The target is an acetoacetate decarboxylase family protein from Synergistaceae; the stretch shown may be one domain of it. The binder is a 76-residue minibinder. Structures and binding effects here are all computed by models, so experiments could tell a different story.

Target sequence: MFHGRSFTMPDAAPLYSGVPINYKGFRKLSVLCKANPDGIRKTLPPVFTPIGDIIEIFLMNVVEVDGLDPYMEGGIVIPCKYEDTVGAHVVYEYVTDDDSMAAGREIWGYPKKLAEMTFEESGNSVHSTLTRRGVQLISIDFEKDNSVADYLRPTMQPRLQLKRFVRADGTGFDMDQIITNTLTGSTVREQHLGNAKVTINGSKQDPLEWFEPLGIVGSEFIVADFVLGYGKVLKEKY

Starting binder sequence: GRRRRLSREELERLAAQAMAAAFELMSEDGISDAAKNVVVSLFSLANSSSNPSRARALYEAARELVEEIRREAERS

The predicted pose of the binder on its target:
């Protein structure tokens, strides 16, 4: 049972306040793309088996949240399984703020790194970018269009993540776990189908170009709520 | 005996497993669009069913159909 007031920080130097974290009316662009299977295999941890060749590329504006400061987020999610558990792995994830990065990594093993983002809504258009160390890794231009047919979506919950912490003396891991985590309290306030253009670029630390997205399966803009609570340890790997 | 009613969690697991099989099928080049469309239609019907027993039956049928389509494609 966790007893600390500041999680991993000294009590007088807190960074984030706690779990559950309530997301209220977040705004999200979600694009499903067919991707290069070799890129999927190269990036997905070997313990997980990919399900098909469809990935999600998302950019998200967290305008109101309890437990963190408002921030923006983006990343790439791969449908996958671990043994009989079907879900999805967030393989690349970026956030604009240090509290979201720290909480994500420290509690659930989400692979969060810092990035700079923009998220602009104007009429039926939504435009968002994500840039890290001078490279615009993801750009999405989205236009709402209610004539676009709906599309089949893979299962994206639970999240399947690896939580790893290296021992201070370098002799191995203090923590090397498979984590399952499911969002709760989900309510969709708005959902808009439409058309997206996605641009992906890469760098040595962020080789997103390996996915070579070959075509868009479907795209949407949503306004929704959810609760990010504690997860479960699915497998101890020590 | 009477067929046991699925819990919400069990139905969700079945749905996730069936969906995974469908997405694996959708990613294969050797499967006809018509076969893929039948699978999509079964999932649409299952997802819209308010009756848990009917939803279960439809998800099981969708998974079985996906497996049969895959077996036939592999024999070709």
């Amino acid at each position: 049972m966790f007893h600390g007031r500041s999680f991993t920080m000294p009590d007088a130097a807190p960074l984030y306040s706690g779990v559950p974290i309530n997301y209220k009316g977040f705004r999200k662009l979600s694009v499903l793309c067919k991707a290069n299977p070799d890129g999927i295999r190269k990036t997905l941890p070997p313990v997980f088996t990919p399900i098909g060749d469809i990935i999600e590329i998302f950019l998200m504006n967290v305008v109101e949240v309890d437990g963190l400061d408002p921030y923006m987020e983006g990343g790439i999610v791969i449908p996958c399984k671990y043994e009989d558990t079907v879900g999805a792995h967030v393989v690349y994830e970026y956030v604009t703020d240090d509290d979201s990065m720290a909480a994500g990594r420290e509690i659930w093993g989400y692979p969060k790194k810092l990035a700079e983002m923009t998220f602009e809504e104007s009429g039926n258009s939504v435009h968002s970018t994500l840039t890290r160390r001078g490279v615009q890794l993801i750009s999405i231009d989205f236009e709402k269009d209610n004539s676009v047919a709906d599309y089949l979506r893979p299962t994206m919950q639970p999240r399947l993540q690896l939580k790893r912490f290296v021992r201070a003396d370098g002799t191995g891991f203090d923590m090397d776990q498979i984590i399952t985590n499911t969002l709760t309290g989900s309510t969709v306030r708005e959902q808009h189908l439409g058309n997206a253009k996605v641009t992906i670029n890469g760098s040595k630390q962020d080789p997103l170009e390996w996915f070579e997205p070959l075509g868009i399966v479907g795209s949407e803009f949503i306004v929704a709520d959810f609760v990010l609570g504690y997860g479960k340890v699915l497998k101890e790997k020590y | 005996g009477r067929r046991r009613r699925l819990s919400r969690e069990e139905l969700e697991r079945l749905a996730a497993q069936a969906m995974a099989a469908a997405f694996e099928l959708m990613s294969e080049d050797g499967i006809s669009d018509a076969a893929k469309n039948v699978v999509v239609s079964l999932f649409s019907l299952a997802n819209s069913s308010s009756n848990p027993s009917r939803a279960r039956a439809l998800y099981e049928a969708a998974r079985e159909l996906v497996e049969e389509i895959r077996r036939e494609a592999e024999r070709s």

The site on the target mixes greasy and polar surface. Ile51, Val86, Leu152 and Pro154 lie in loops, with Ile54 on a nearby strand, while Asp53 and Lys81 offer charge. In the starting design, the binder meets this surface with its first helix: Ala16, Met19, Ala20 and Phe23 supply nonpolar contact, and Glu24 and Ser27 supply polar contact. Each design below changes the running best, which at first is the starting design. Make your own call before reading each result.

## Design 1: Q17M + M19E + E24D

With Q17M + M19E + E24D, is binding to the target tightened or loosened?

Result: Loosened, by the model's estimate, so the starting design remains the running best. Before the change, the binder's Met19 rests on the target's Leu152 and Pro154, Glu24 touches Ile51 and pairs with Lys81, and Gln17 only grazes Asp84 and Val86. The model finds no reliable placement for the variant, so its new contacts are unknown. One likely problem is that M19E puts a charge against a greasy patch, but the three substitutions can't be separated.

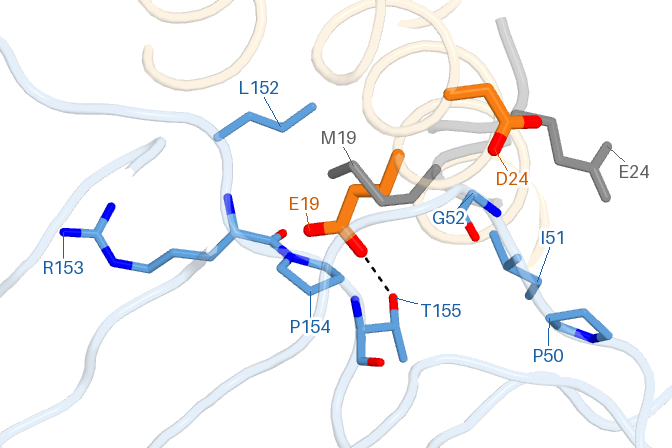
Close-up of M19E and E24D, old side chains gray and new ones orange, near the target's Ile51, Leu152 and Pro154 in blue. In every panel, a dashed line is a polar contact in that particular model; some don't hold up in repeat predictions, and the text doesn't count them.

## Design 2: M19Y

Would you keep the M19Y variant or drop it?

Result: Drop it; predicted binding suffers, and the running best is unchanged. This substitution stands alone, so the loss belongs to position 19. Met19, on the first helix, covers the target's Leu152 and Pro154. Tyrosine is also largely nonpolar, but it is rigid and bulkier, and perhaps doesn't fit the space that methionine fills. The model can't settle on a pose that would show this.

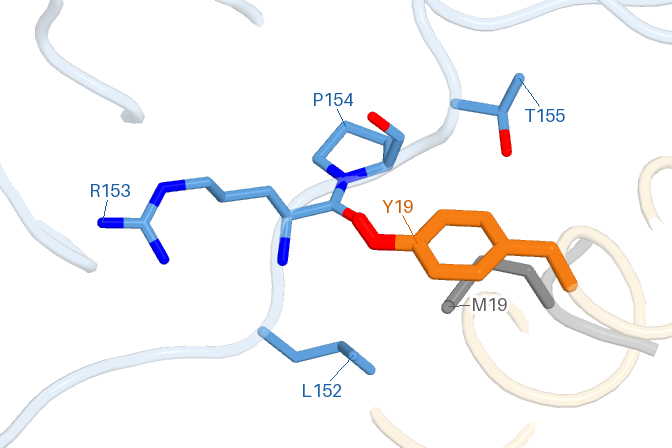
Close-up of M19Y beside the target's Leu152, Arg153, Pro154 and Thr155.

## Design 3: Q17V + A20L + S27R

Give me a call on Q17V + A20L + S27R: keep, cut, or indifferent?

Result: Cut; binding is predicted to worsen, and the starting design still leads. In the running best, Ala20 sits against the target's Ile51 and Val86, while Ser27 lies against Gly52 and hydrogen-bonds to Asp53, both its side chain and its backbone. The variant's pose is uncertain. Larger side chains at 20 and 27 may crowd a close contact, though the blame can't be divided among the three.

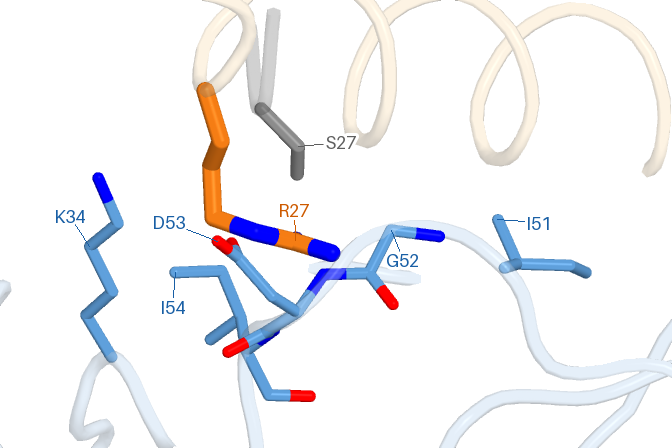
Close-up of S27R, laid onto the earlier pose, near the target's Lys34, Gly52 and Asp53.

## Design 4: A20K

Could A20K weaken the interaction with the target?

Result: Yes, it likely weakens it, and the running best stays put. Here position 20 is tested by itself. Small, nonpolar Ala20 nestles against Ile51 and Val86 of the target. Lysine is long and positively charged, a poor match for two greasy neighbors, and Lys81 close by carries the same charge. That is an inference, since the model offers no dependable pose for the variant.

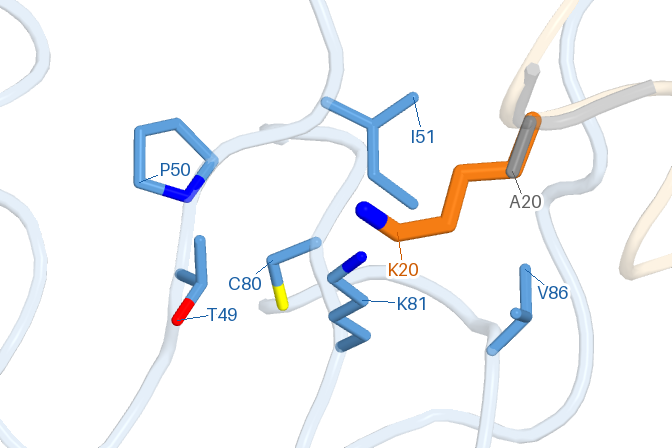
Close-up of A20K, laid onto the earlier pose, near the target's Ile51, Lys81 and Val86.

## Design 5: R13K + S27R

With R13K + S27R, is binding to the target tightened or loosened?

Result: Loosened, as predicted, leaving the starting design in front. Arg13 has no lasting contact with the target, and R13K keeps its positive charge. Ser27 has more to lose: its hydrogen bonds to Asp53 and its contact with Gly52. Arginine could in principle pair with Asp53, so charge alone doesn't explain the drop; its size might. The pose is unresolved, and the pair was tested only together.

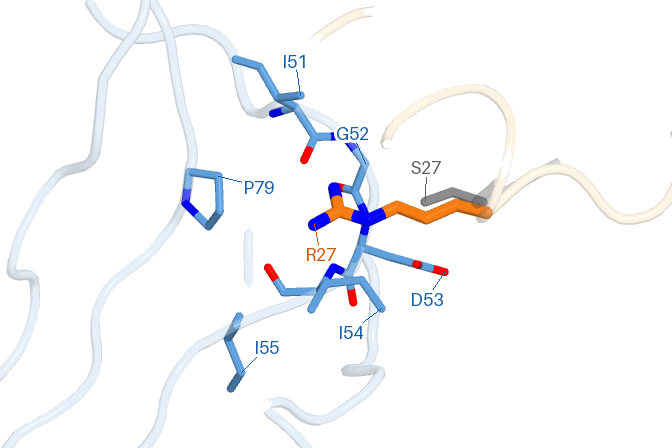
Close-up of S27R, laid onto the earlier pose, near the target's Ile51, Gly52 and Asp53.

## Design 6: F23M + E24Q + S27L

Would you keep the F23M + E24Q + S27L variant or drop it?

Result: Drop it; modelled binding suffers and the running best holds. Phe23 covers the target's Ile54, Leu152, Arg153 and Pro154; Glu24 pairs with Lys81; Ser27 bonds to Asp53. E24Q removes the charge needed for that pairing, and S27L removes the hydroxyl that can bond to Asp53. Either loss could contribute, but no trustworthy pose shows which matters most.

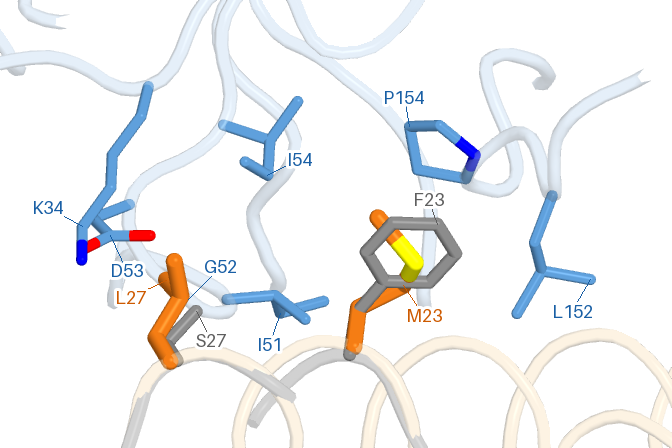
Close-up of F23M and S27L, laid onto the earlier pose, near the target's Asp53, Ile54, Leu152 and Pro154.

## Design 7: A22G + F23L + V66A

Give me a call on A22G + F23L + V66A: keep, cut, or indifferent?

Result: Keep; binding is predicted to improve by a large margin, and this becomes the running best. Leu23 now covers the target's Ile51, Pro79, Leu152 and Pro154, exchanging Phe23's contacts with Ile54 and Arg153 for new ones. Gly22 just grazes Leu152, and position 66, on the third helix, meets nothing before or after. Ser27's backbone gains a hydrogen bond to Lys34, while Ala20 loses Val86. Leucine's compact, greasy side chain may suit this pocket, but the gain belongs to the set of three.

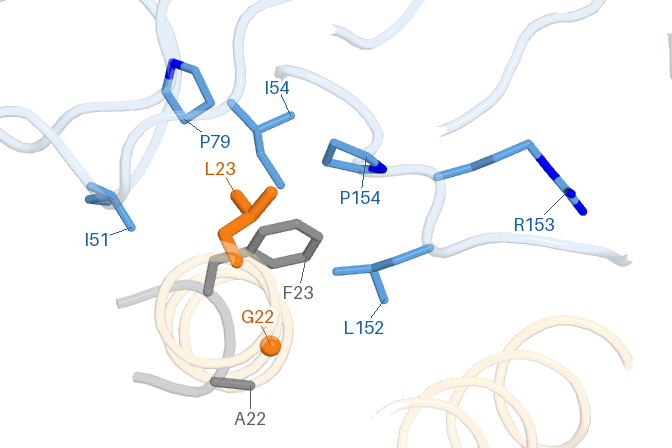
Close-up of F23L and A22G near the target's Ile51, Pro79, Leu152 and Pro154.

## Design 8: Q17S + A20Y

Could Q17S + A20Y weaken the interaction with the target?

Result: Yes, it likely weakens it a great deal; Design 7 stays the running best. Gln17 only brushes the target's Val86, whereas Ala20 rests directly on Ile51. Tyrosine is far larger than alanine and may not fit there. The variant has no dependable pose to confirm this, and Q17S came along with it.

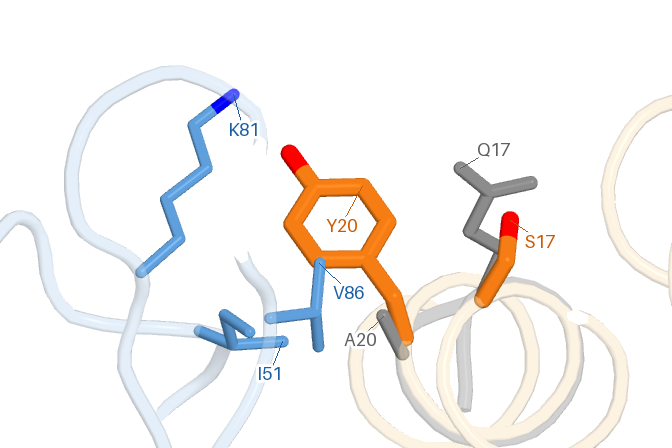
Close-up of A20Y and Q17S near the target's Ile51, Lys81 and Val86.

## Design 9: Q17L + L23Y + S27M

With Q17L + L23Y + S27M, is binding to the target tightened or loosened?

Result: Loosened, the model suggests, so Design 7 carries on. This time there is a pose, and the binder has shifted in it. Tyr23 touches Ile54, Leu152 and Val217, and Met27 reaches Lys34, Gly215 and Val217. In exchange, Ser27's hydrogen bonds to Asp53 and Lys34 are gone, as are Ala20's contact with Ile51 and Asp29's salt bridge with Lys34. The new greasy contacts seemingly don't repay the lost polar ones, though three substitutions share the result.

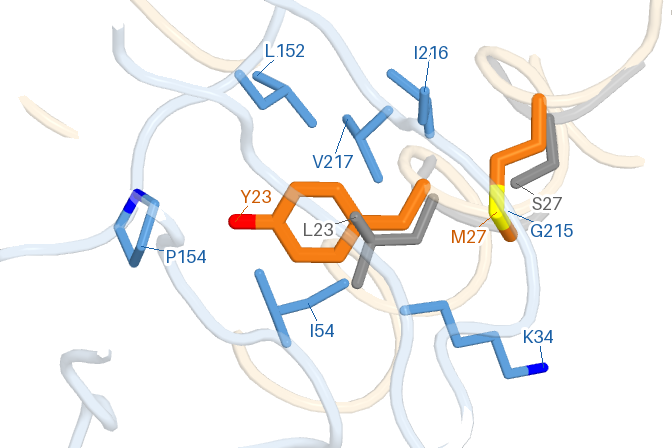
Close-up of L23Y and S27M, with the old binder laid onto the new pose, near the target's Lys34, Leu152 and Val217.

## Design 10: L23P

Would you keep the L23P variant or drop it?

Result: Drop it; predicted binding suffers badly, and the running best doesn't change. Leu23 is in the middle of the first helix, covering the target's Ile51, Pro79, Leu152 and Pro154. Proline tends to break or kink helices, so this lone substitution probably disturbs the neighbors as well as its own contacts. No convincing pose emerges.

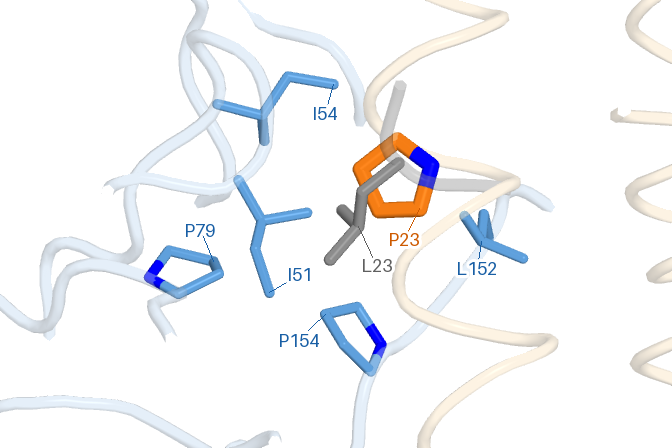
Close-up of L23P, laid onto the earlier pose, near the target's Ile51, Pro79, Leu152 and Pro154.

## Design 11: F43I

Give me a call on F43I: keep, cut, or indifferent?

Result: Cut; binding is expected to worsen sharply, and Design 7 remains in the lead. Phe43, on the second helix, lies against the target's Leu152. Ile43 is smaller, lacks the aromatic ring and makes no lasting contact. Other contacts go too: Leu23 with Leu152, Val40 with Tyr151, and Ser27's backbone bond to Lys34. A smaller side chain probably leaves Leu152 poorly covered.

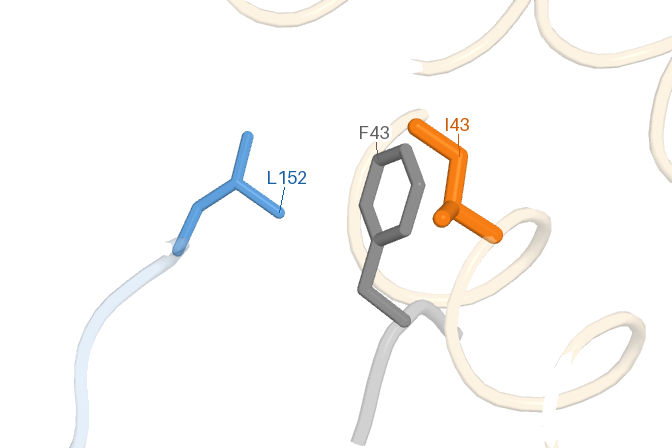
Close-up of F43I beside the target's Leu152.

## Design 12: M19V + L23S

Could M19V + L23S weaken the interaction with the target?

Result: Yes, it likely weakens it severely, and the running best stands. Met19 and Leu23 both cover Leu152 and Pro154 of the target, with Leu23 also reaching Ile51 and Pro79. Valine is shorter than methionine, and serine is small and polar, so greasy cover probably shrinks at both positions. Their shares can't be told apart, and the pose is unclear.

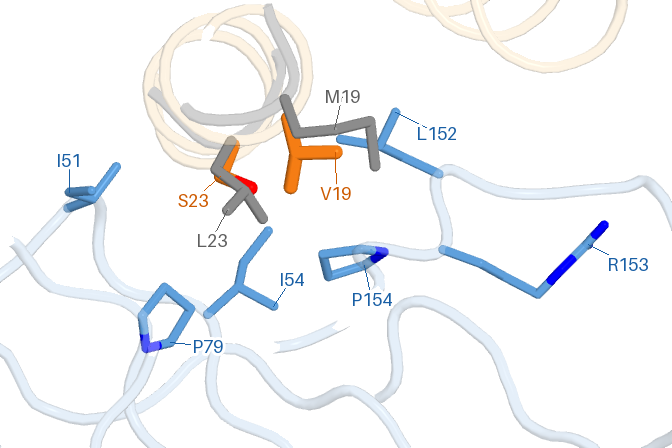
Close-up of L23S and M19V, laid onto the earlier pose, near the target's Ile51, Pro79, Leu152 and Pro154.

## Design 13: L23V + D29E

With L23V + D29E, is binding to the target tightened or loosened?

Result: Loosened, according to the prediction; Design 7 is still the one to beat. Val23 keeps Ile51 and Pro154 but loses Pro79 and Leu152. Glu29, in the loop after the first helix, merely grazes Lys34, where Asp29 had formed a salt bridge. Glu24 gains a hydrogen bond to the backbone of Gly52, evidently not enough to compensate. Valine's smaller size may explain part of the loss.

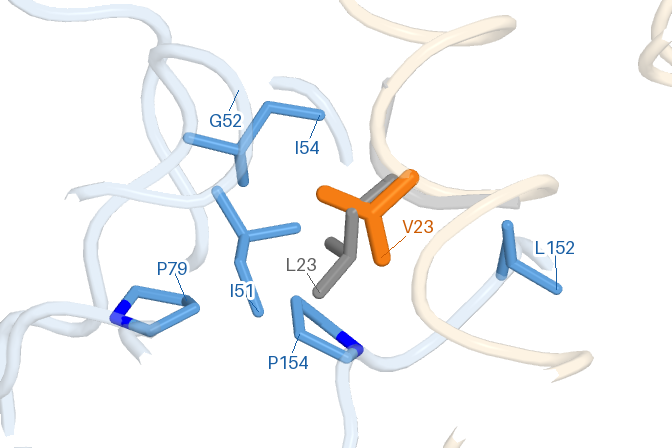
Close-up of L23V near the target's Ile51, Pro79, Leu152 and Pro154.

## Design 14: L23I

Would you keep the L23I variant or drop it?

Result: Drop it; binding is predicted to suffer, and the running best is kept. Isoleucine is as greasy as leucine and holds on to Ile51, Pro79 and Pro154, even adding Ile54. It does lose Leu152, which may matter, but the contacts alone don't fully explain the result. As a single substitution, it shows that greasiness isn't the only requirement at position 23.

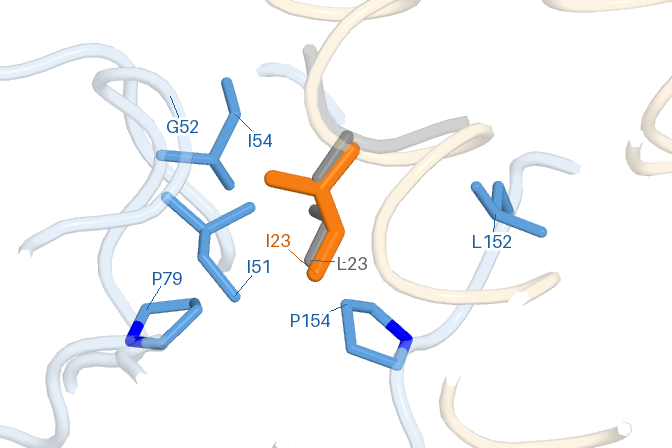
Close-up of L23I near the target's Ile51, Ile54, Pro79, Leu152 and Pro154.

## Design 15: S44N

Give me a call on S44N: keep, cut, or indifferent?

Result: Keep; binding is predicted to improve, and this is the new running best. Ser44, on the second helix, hydrogen-bonds to the target's Asp150. Asn44 keeps that bond and adds one to the backbone of Tyr151, probably because its larger polar side chain can serve both. Around it, Met19 trades Leu152 for Gly87, Phe43 gains Pro154, and Leu23 lets go of Ile51.

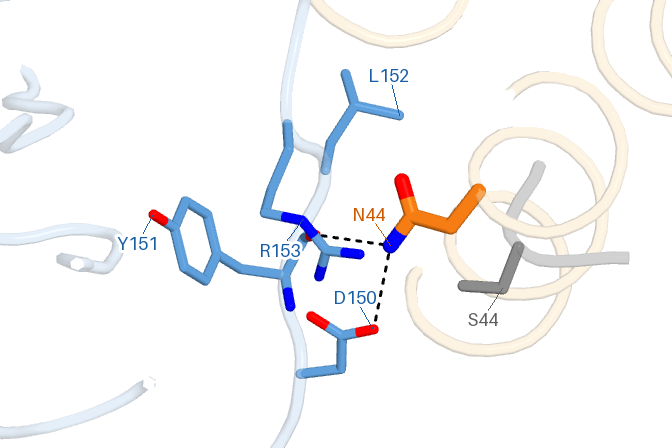
Close-up of S44N near the target's Asp150, Tyr151, Leu152 and Arg153.

## Design 16: A15R + Q17D

Could A15R + Q17D weaken the interaction with the target?

Result: Yes, it likely weakens it, so Design 15 remains the running best. Neither original residue has a lasting contact. Arg15 settles against the target's Thr155, and Asp17 skims Val86. Leu23 regains Ile51, but Met19 loses Gly87 and Phe43 loses Pro154. The added contact may cost more than it brings, and the two substitutions can't be judged separately.

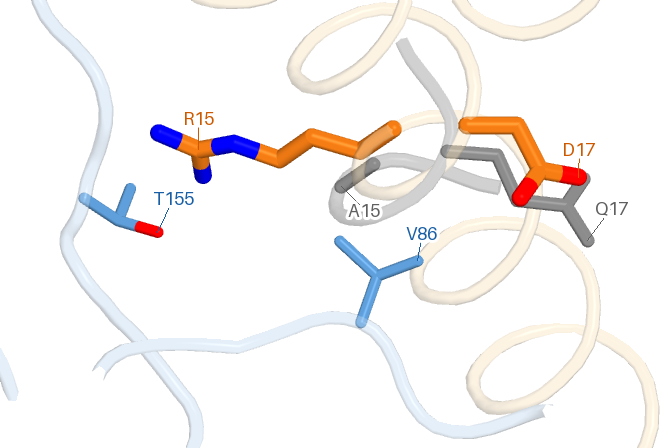
Close-up of A15R and Q17D near the target's Val86 and Thr155.

## Design 17: F43Y + E68R

With F43Y + E68R, is binding to the target tightened or loosened?

Result: Tightened, by the model's reckoning, making this the running best. Tyr43 keeps the contacts with Leu152 and Pro154 and adds a hydrogen bond to the backbone of Thr155. Met19 also gains Met156, and Asn44 gains Arg153. Position 68, on the third helix, touches nothing on the target in either version. Tyrosine's ring plus hydroxyl is the likelier source of the gain, though E68R wasn't tested apart.

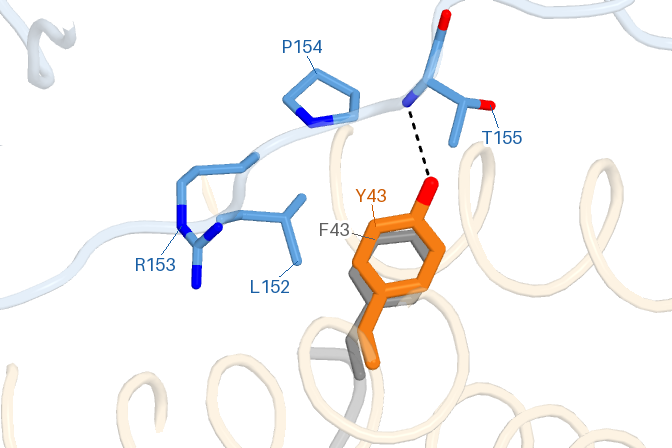
Close-up of F43Y near the target's Leu152, Arg153, Pro154 and Thr155.

## Design 18: M19S + E24L + M26L

Would you keep the M19S + E24L + M26L variant or drop it?

Result: Drop it; predicted binding suffers, and Design 17 keeps its place. Ser19 still meets Pro154 and bonds to the backbone of Thr155, but Met19's contacts with Gly87 and Met156 vanish. Leu24 and Leu26 touch the same residues as before, Ile51 and Leu152. Elsewhere, Glu9 loses its salt bridge with Lys232, Leu23 loses Leu152 and Tyr43 loses Pro154. Serine's small side chain may leave too little greasy cover, but all three substitutions share the outcome.

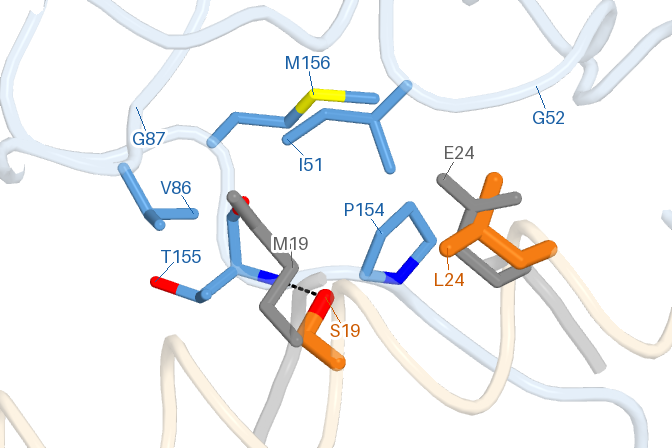
Close-up of M19S and E24L near the target's Ile51, Gly87, Pro154, Thr155 and Met156.

## The overall best and what this target wants

Design 17 is the overall best, predicted to bind far better than the starting design. It carries A22G, F23L, F43Y, S44N, V66A and E68R.

Final binder sequence: GRRRRLSREELERLAAQAMAAGLELMSEDGISDAAKNVVVSLYNLANSSSNPSRARALYEAARELAERIRREAERS

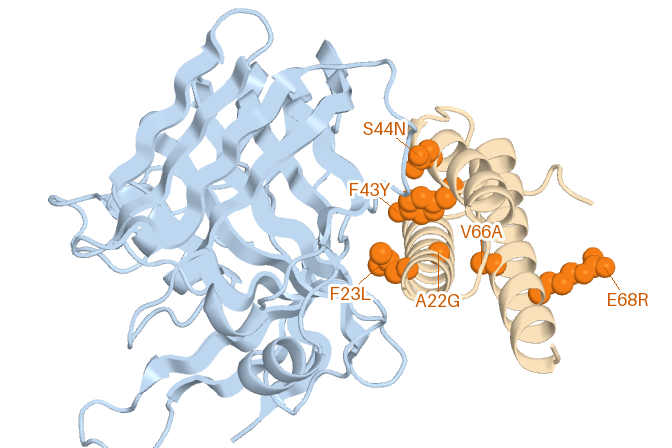
The whole final complex, target pale blue and binder pale orange, with side chains that differ from the start as orange spheres.

The predictions favor a greasy center with polar edges. At the center, Leu23 covers the target's Ile54, Pro79, Leu152 and Pro154. Isoleucine alone did worse there and proline far worse; valine, serine and tyrosine also lost, but in company. Met19 is favored beside Pro154: tyrosine failed alone, while glutamate, valine and serine failed in combinations. Position 20 seems to want a small residue against Ile51. Lysine alone was worse, and leucine and tyrosine fared no better in mixed designs.

On the second helix, position 43 favors an aromatic ring over Leu152. Isoleucine was far worse, and tyrosine's extra hydrogen bond is a plausible bonus. Asn44 has the clearest support among the polar residues, since S44N improved the prediction alone by reaching both Asp150 and the backbone beside it.

At the edges, Ser27 bonds to Asp53, and every design replacing it lost, though never by that change alone. Acidic Asp29 and Glu9 pair with the target's Lys34 and Lys232, so keeping those charges looks sensible, if less thoroughly tested. The predictions advise against proline within the first helix, bulk or positive charge at position 20, and giving up polar bonds at the rim for more greasy contact.